# A minibinder against bacterial coproporphyrinogen III oxidase

The target was a bacterial coproporphyrinogen III oxidase, or possibly one domain of it. Its binding site consisted of helices and neighbouring loops, faced by a 70-residue minibinder with three helices.

Target sequence: MKIKIRKELFLAIYNNEHFSANDLKSFPLDSDEKEYLSDEYVEKKLKEMSFIGAVLSCGFDKHGDEMFSKGFMFNHIDWEVVDYDNYSEDSNYLSLKRESLLTILQDKQSALSESYSLHKRAWKHFNQLCAQHSELRPCLDQYISEHDNCRLDIKAEMLAVENAITFYKNIKQPVENGS

Starting binder: SSNLSKEQQVLLFAGIHRIVYRAISKMDKESLKQKVKDFLKDIGINVSDDLIDQLFDIAYELVKKAREEA

Structure prediction before any mutation:
């Protein structure tokens, strides 16, 4: 079963590295007639996509709006791109393209590990500069905070992926939906 | 009732794990479990409470252990 998404929302996420909910709400739907995604639709879809790892929360912009980035699962979900999406009829089930989920998770674990190491090194180097030259701290505090926050967000996702791989390997039978 | 595939259970587990990680320090275990159930209903994921309980308990203990080891 495919997961439905409005064409305009899909393209807005597909084409952008970073975006806010307000960016998505302000995106015009066509050139001849101005139509915008509703606040309720955007907010609900961002909740769904965040749950399944299709987007990741990554801080706030200068206006205080929550920022998101495209998550690694975005390219692995079996999207049904539609011209109209009645959000009350959204799919109940997770769906993947025909790929091995274990391979997807292991590739993601490798990518997250590399990104974590990069931000950890940057954070360490800025802290070393501040330790050597305390007068630089006002200039560098923002960069230290940004790399620390990125590092911590990546660590959270690394833990989720690691535990999901372990869960996958240890699961022997489908778990029953009891009544 | 229907069975979820192994892949569906893993994706559901990972999603629950993300919620638990972000909220474990903010509320008690039973409140967090109810928040997960309410969230899944809100986004239209219809699975049994027994399955949610099982996946939540596993994710909760793993996140709790990871924070204690930090």
């Amino acid at each position: 079963m495919k997961i439905k998404i409005r064409k305009e929302l899909f393209l807005a996420i597909y084409n952008n590295e970073h975006f806010s909910a307000n960016d998505l709400k302000s995106f015009p739907l066509d050139s001849d007639e101005k139509e915008y995604l509703s606040d309720e639709y955007v907010e609900k879809k961002l909740k769904e996509m965040s749950f399944i790892g299709a987007v990741l929360s990554c801080g706030f912009d200068k206006h205080g709006d929550e920022m998101f980035s495209k998550g690694f699962m975005f390219n692995h979900i079996d999207w049904e791109v539609v011209d109209y999406d009645n959000y009350s009829e959204d799919s109940n089930y997770l769906s993947l393209k025909r790929e091995s989920l274990l391979t997807i998770l292991q590739d993601k674990q490798s990518a997250l590990s590399e990104s974590y190491s990069l931000h950890k090194r940057a954070w360490k180097h800025f802290n070393q500069l501040c330790a050597q030259h305390s007068e630089l701290r006002p200039c560098l505090d923002q960069y230290i905070s940004e790399h620390d926050n990125c590092r911590l967000d990546i660590k959270a996702e690394m833990l989720a992926v690691e535990n999901a791989i372990t869960f996958y390997k240890n699961i022997k039978q489908p778990v029953e939906n009891g009544s | 009732s229907s069975n979820l595939s192994k892949e569906q259970q893993v994706l559901l587990f990972a999603g629950i794990h993300r919620i638990v990680y972000r909220a474990i320090s903010k509320m008690d275990k039973e409140s967090l479990k109810q928040k997960v159930k309410d969230f899944l209903k809100d986004i239209g994921i219809n699975v049994s409470d027994d399955l949610i309980d099982q996946l939540f308990d596993i994710a909760y203990e793993l996140v709790k252990k990871a924070r204690e080891e930090a």

All structures and binding outcomes here came from computational assessment of predicted interfaces, and none was measured. Each mutant was built on, and compared with, the best design so far, called the template. Mutations always refer to binder residues.

## Helix 1 and the flanking helix 3

S2->T + E7->R gave a predicted loss. Binder position 2, in a loop, had no lasting target contact as either residue. On helix 1, E7 had rested against target L101 and Y168. Arginine kept L101, exchanged Y168 for L96 and hydrogen-bonded to the target backbone at K97 and E99. The new bonds did not make the pair an improvement, although neither mutation was tested separately.

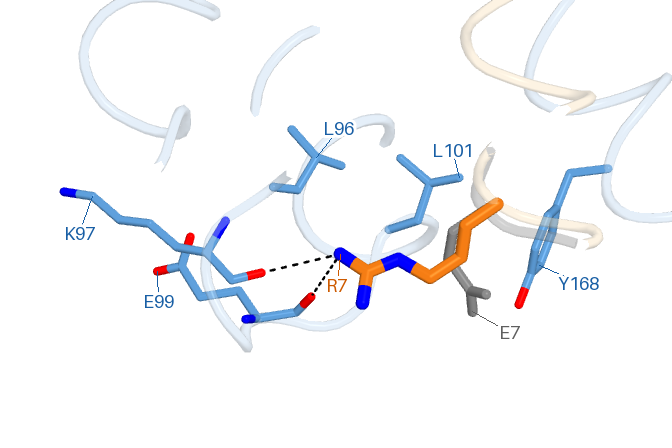
E7->R, with the old side chain in gray, the new one in orange and target L96, K97, E99, L101 and Y168 in blue. The close-ups each come from a single predicted structure, whose polar contacts are dashed; the text goes by what most predictions agree on, which may be fewer bonds.

A14->V + H17->Y, midway along helix 1, also produced a predicted loss. Alanine had only grazed target A164, whereas valine lay against both A160 and A164. Tyrosine preserved the histidine's contact with target A160 and its hydrogen bond to N163, but lost L159, as did binder Y21 and A66. The larger ring may have eased the binder away from that leucine, though valine could have contributed.

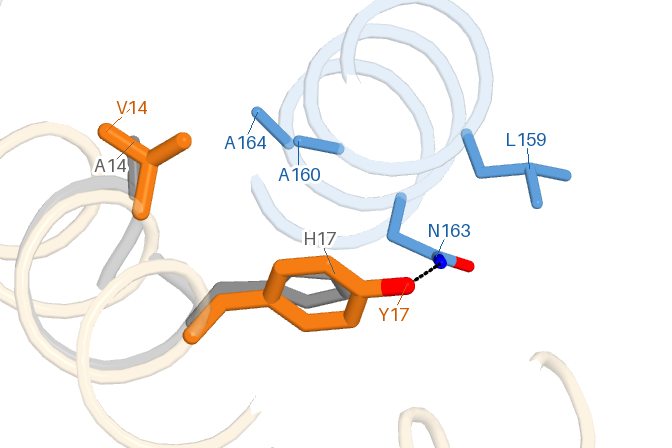
A14->V + H17->Y beside target L159, A160, N163 and A164.

For L55->Y + A66->V on helix 3, the result was a predicted loss. Binder position 55 still met target F167, and position 66 still met target L159. Both side chains grew without finding new partners, and the unchanged contacts did not explain the decline.

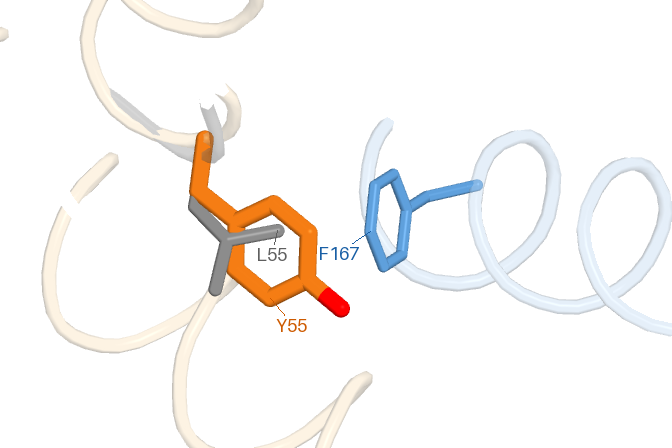
L55->Y next to target F167.

E7->M led to a predicted loss. Like arginine, methionine lay against target L96 and L101 and gave up Y168. Elsewhere, binder K6 gained a hydrogen bond to the backbone of target I171, and binder I43 reached target K47. Those additions apparently did not compensate, and a long, uncharged side chain seemed less suitable here than glutamate.

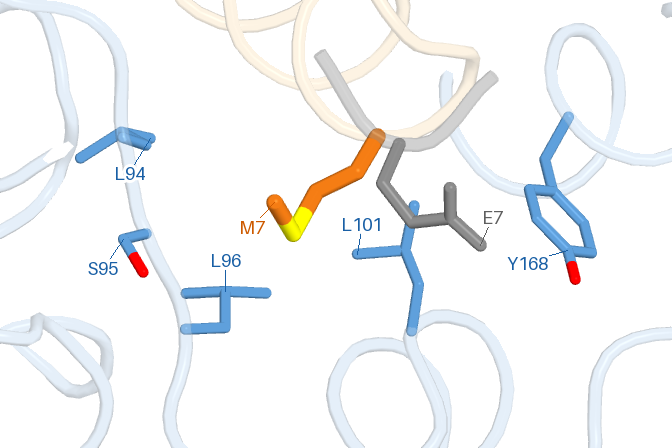
E7->M among target L94, S95, L96, L101 and Y168.

Y21->W left predicted binding about the same, and the template was kept. Either ring on helix 1 covered target A156 and L159, so the larger indole found nothing new to touch. Further along the helix, binder Q9 lost its contact with target I171.

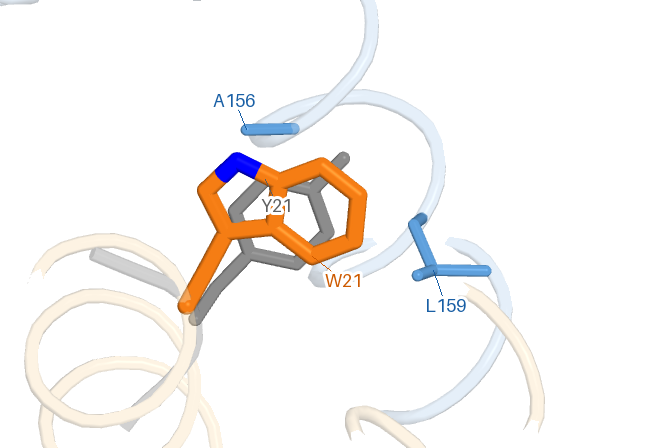
Y21->W facing target A156 and L159.

F13->L caused a large predicted loss. From the middle of helix 1, phenylalanine had lain against target N163, A164 and F167. The mutant could not be placed reliably on the target, so its contacts were unknown. Hydrophobicity alone seemed insufficient, perhaps because the shorter, branched leucine could not cover the same surface.

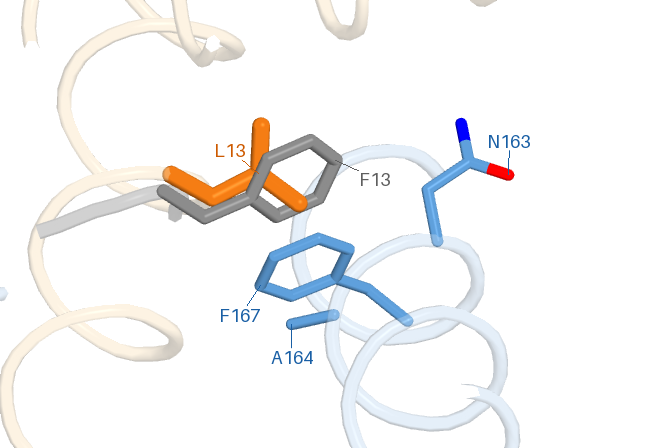
F13->L with target N163, A164 and F167.

L51->Q made no appreciable difference to the prediction and was not adopted. This binder position on helix 3 formed no persistent target contact as leucine or glutamine, which probably explained its tolerance of a polar group.

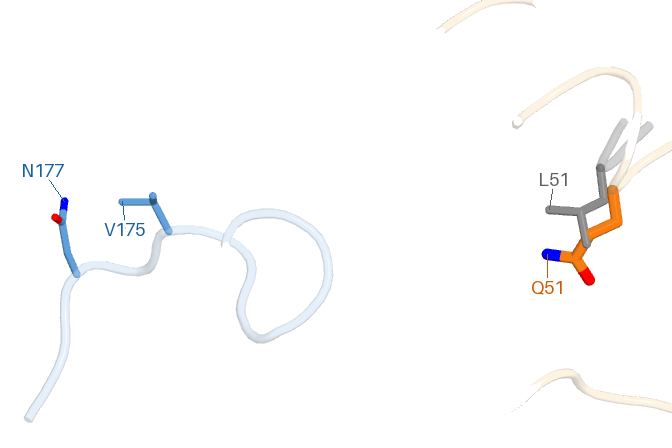
L51->Q, shown with target V175 and N177.

E7->D + A14->L brought a predicted gain and became the template. Aspartate retained only target L101, while leucine reached target A160, V161 and A164, where alanine had scarcely made contact. Filling the space over those small nonpolar residues was a plausible cause, but neither mutation was isolated. Aspartate also gave up target Y168, so losing that contact could not by itself account for all the outcomes at binder position 7.

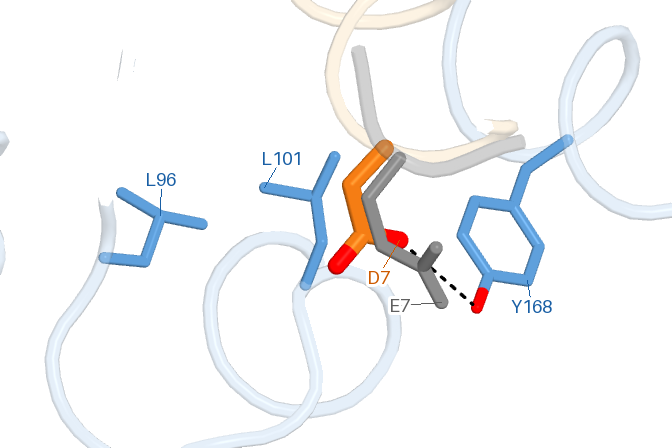
E7->D near target L96, L101 and Y168.

## The patch around target F51 and its surroundings

With F13->R + I43->R came a large predicted loss. Binder F13 had contacted target N163, A164 and F167. Binder I43, on helix 2, had touched target K47, E48 and F51, with a backbone hydrogen bond to target Y87. No dependable bound arrangement emerged for the mutant. Charge at two nonpolar packing positions was probably costly, although the share of each remained unknown.

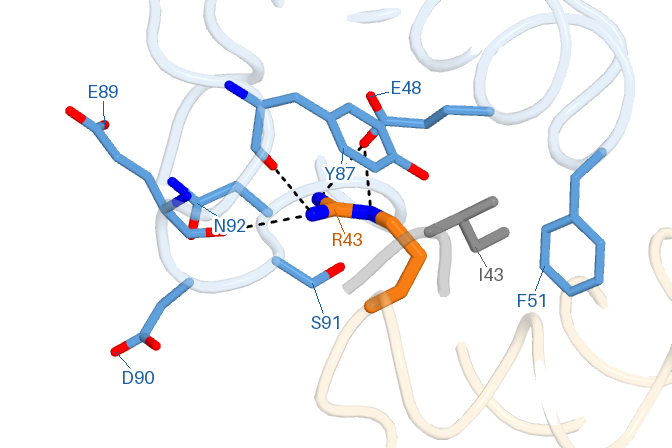
I43->R with target E48, F51, Y87 and the stretch from E89 to N92.

I45->W yielded a predicted gain and was carried into the template. In the loop after helix 2, isoleucine had touched only target F51. Tryptophan spread across target E48, F51 and I52 and hydrogen-bonded to E48. An indole combines a broad nonpolar face with an NH donor, which likely suited this mix of hydrophobic and acidic residues.

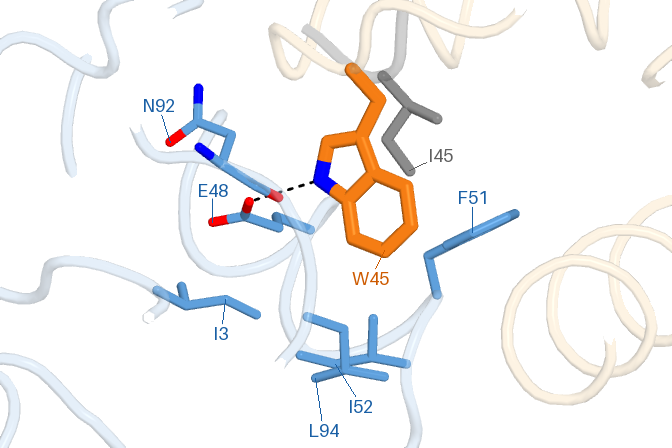
I45->W amid target I3, E48, F51, I52, N92 and L94.

Predicted binding was essentially unchanged by R22->E, so the template stayed. Neither residue at this helix 1 position engaged the target consistently. A salt bridge between binder D42 and target K44 disappeared, suggesting that it had contributed little.

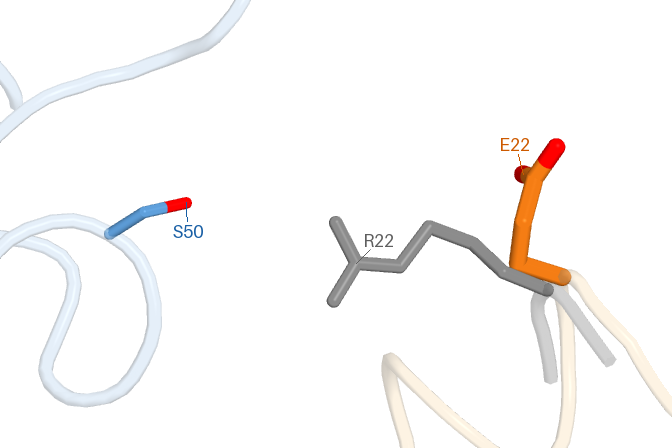
R22->E, shown with target S50.

W45->I + R67->K resulted in a predicted loss. Restoring isoleucine removed the hydrogen bond to target E48 and the packing against E48 and I52, leaving only F51. Binder position 67, on helix 3, had no stable contact before or after, while binder K6 picked up target K172. Given the earlier single mutation at position 45, removal of the tryptophan was the likely cause.

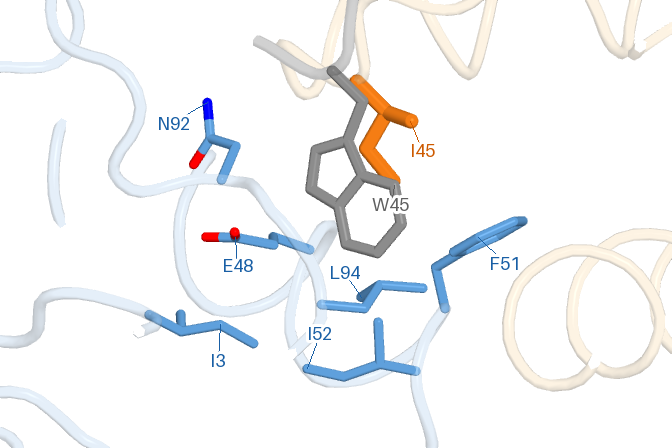
W45->I with target I3, E48, F51, I52, N92 and L94.

The I43->T mutant showed a predicted loss. Isoleucine had leaned on target K47, E48 and F51, but the smaller, more polar threonine held none of them. Binder W45 also lost its hydrogen bond to target E48 and its contact with I52. Binder I43 therefore appeared both to cover the target helix and to help position the nearby tryptophan.

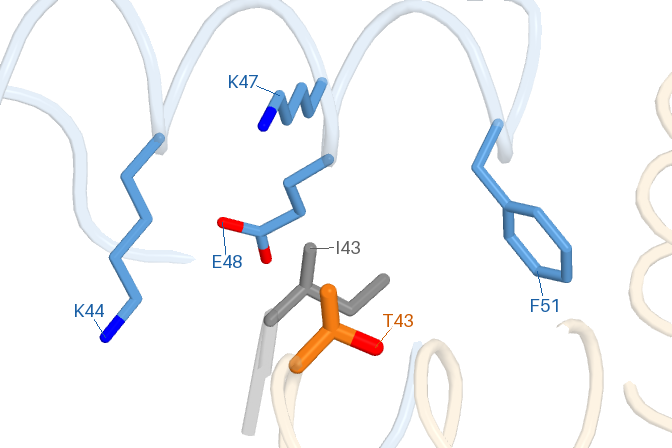
I43->T opposite target K44, K47, E48 and F51.

## The binder's N-terminal region and the target loops

Q8->F + L11->I, both on helix 1, delivered a predicted gain and became the template. Glutamine had hydrogen-bonded to the backbone of target L94, whereas phenylalanine only brushed N92 and L94. Isoleucine kept the leucine's contacts with target L94 and L101 and added I52. Meanwhile, binder D7 gained target L96 and binder V10 lost target A164. A better nonpolar fit may have outweighed the missing hydrogen bond, but the credit could not be divided between the mutations.

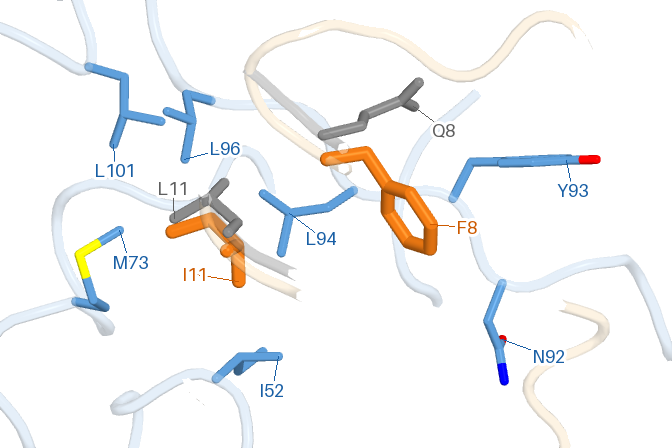
Q8->F + L11->I among target I52, M73, N92, Y93, L94, L96 and L101.

N3->M + F13->M came out about level in predicted binding and was not carried forward. In the binder's opening loop, asparagine had hardly reached target E176, while methionine lay along P174, V175 and E176. Binder M13 kept target A164 and F167 but lost N163. Flexible, unbranched methionine may have replaced the ring better than leucine did, or the new loop contacts may have masked a cost.

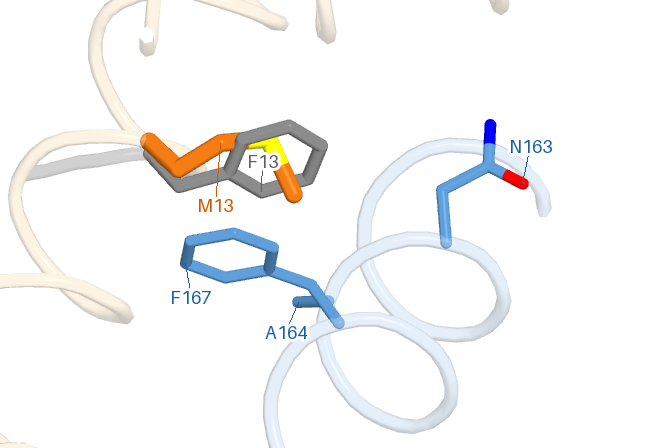
F13->M beside target N163, A164 and F167.

## The whole interface

The best design carried E7->D + Q8->F + L11->I + A14->L + I45->W. It showed a large predicted gain over the starting binder, and its interface was modelled with confidence.

Final binder: SSNLSKDFQVILFLGIHRIVYRAISKMDKESLKQKVKDFLKDIGWNVSDDLIDQLFDIAYELVKKAREEA

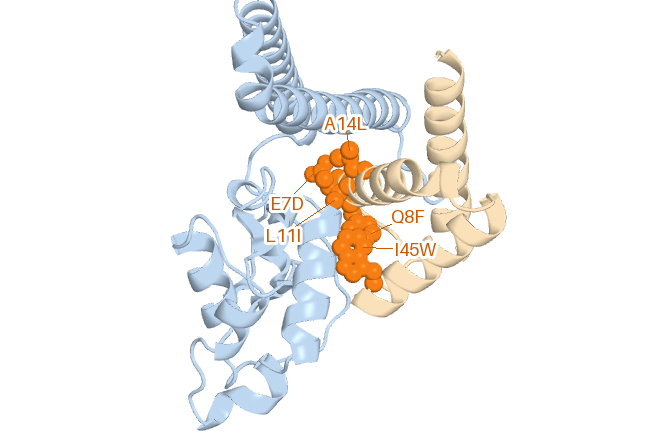
The final complex, with the target in pale blue, the binder in pale orange and side chains that differ from the start as orange spheres.

The predictions favored a largely nonpolar face on binder helix 1: F13 against target N163, A164 and F167, L14 over target A160 and A164, and I11 against target I52, L94 and L101. Binder L14 was supported only together with D7, and I11 only together with F8. Polar links accompanied this face, from binder K6 to the target Y168 backbone, binder H17 to target N163 and binder R18 to target E157, although none was tested alone. Around target F51, the preference was for hydrophobic isoleucine at binder position 43 and a large, hydrogen-bonding tryptophan at 45.

On the binder, the predictions disfavored leucine at 13, threonine at 43 and methionine at 7. They also went against paired mutations that introduced arginine at those positions, or that enlarged 14 and 17 or 55 and 66 together. Extra bulk at 21 and substitutions at the noncontacting positions 22 and 51 offered no predicted benefit.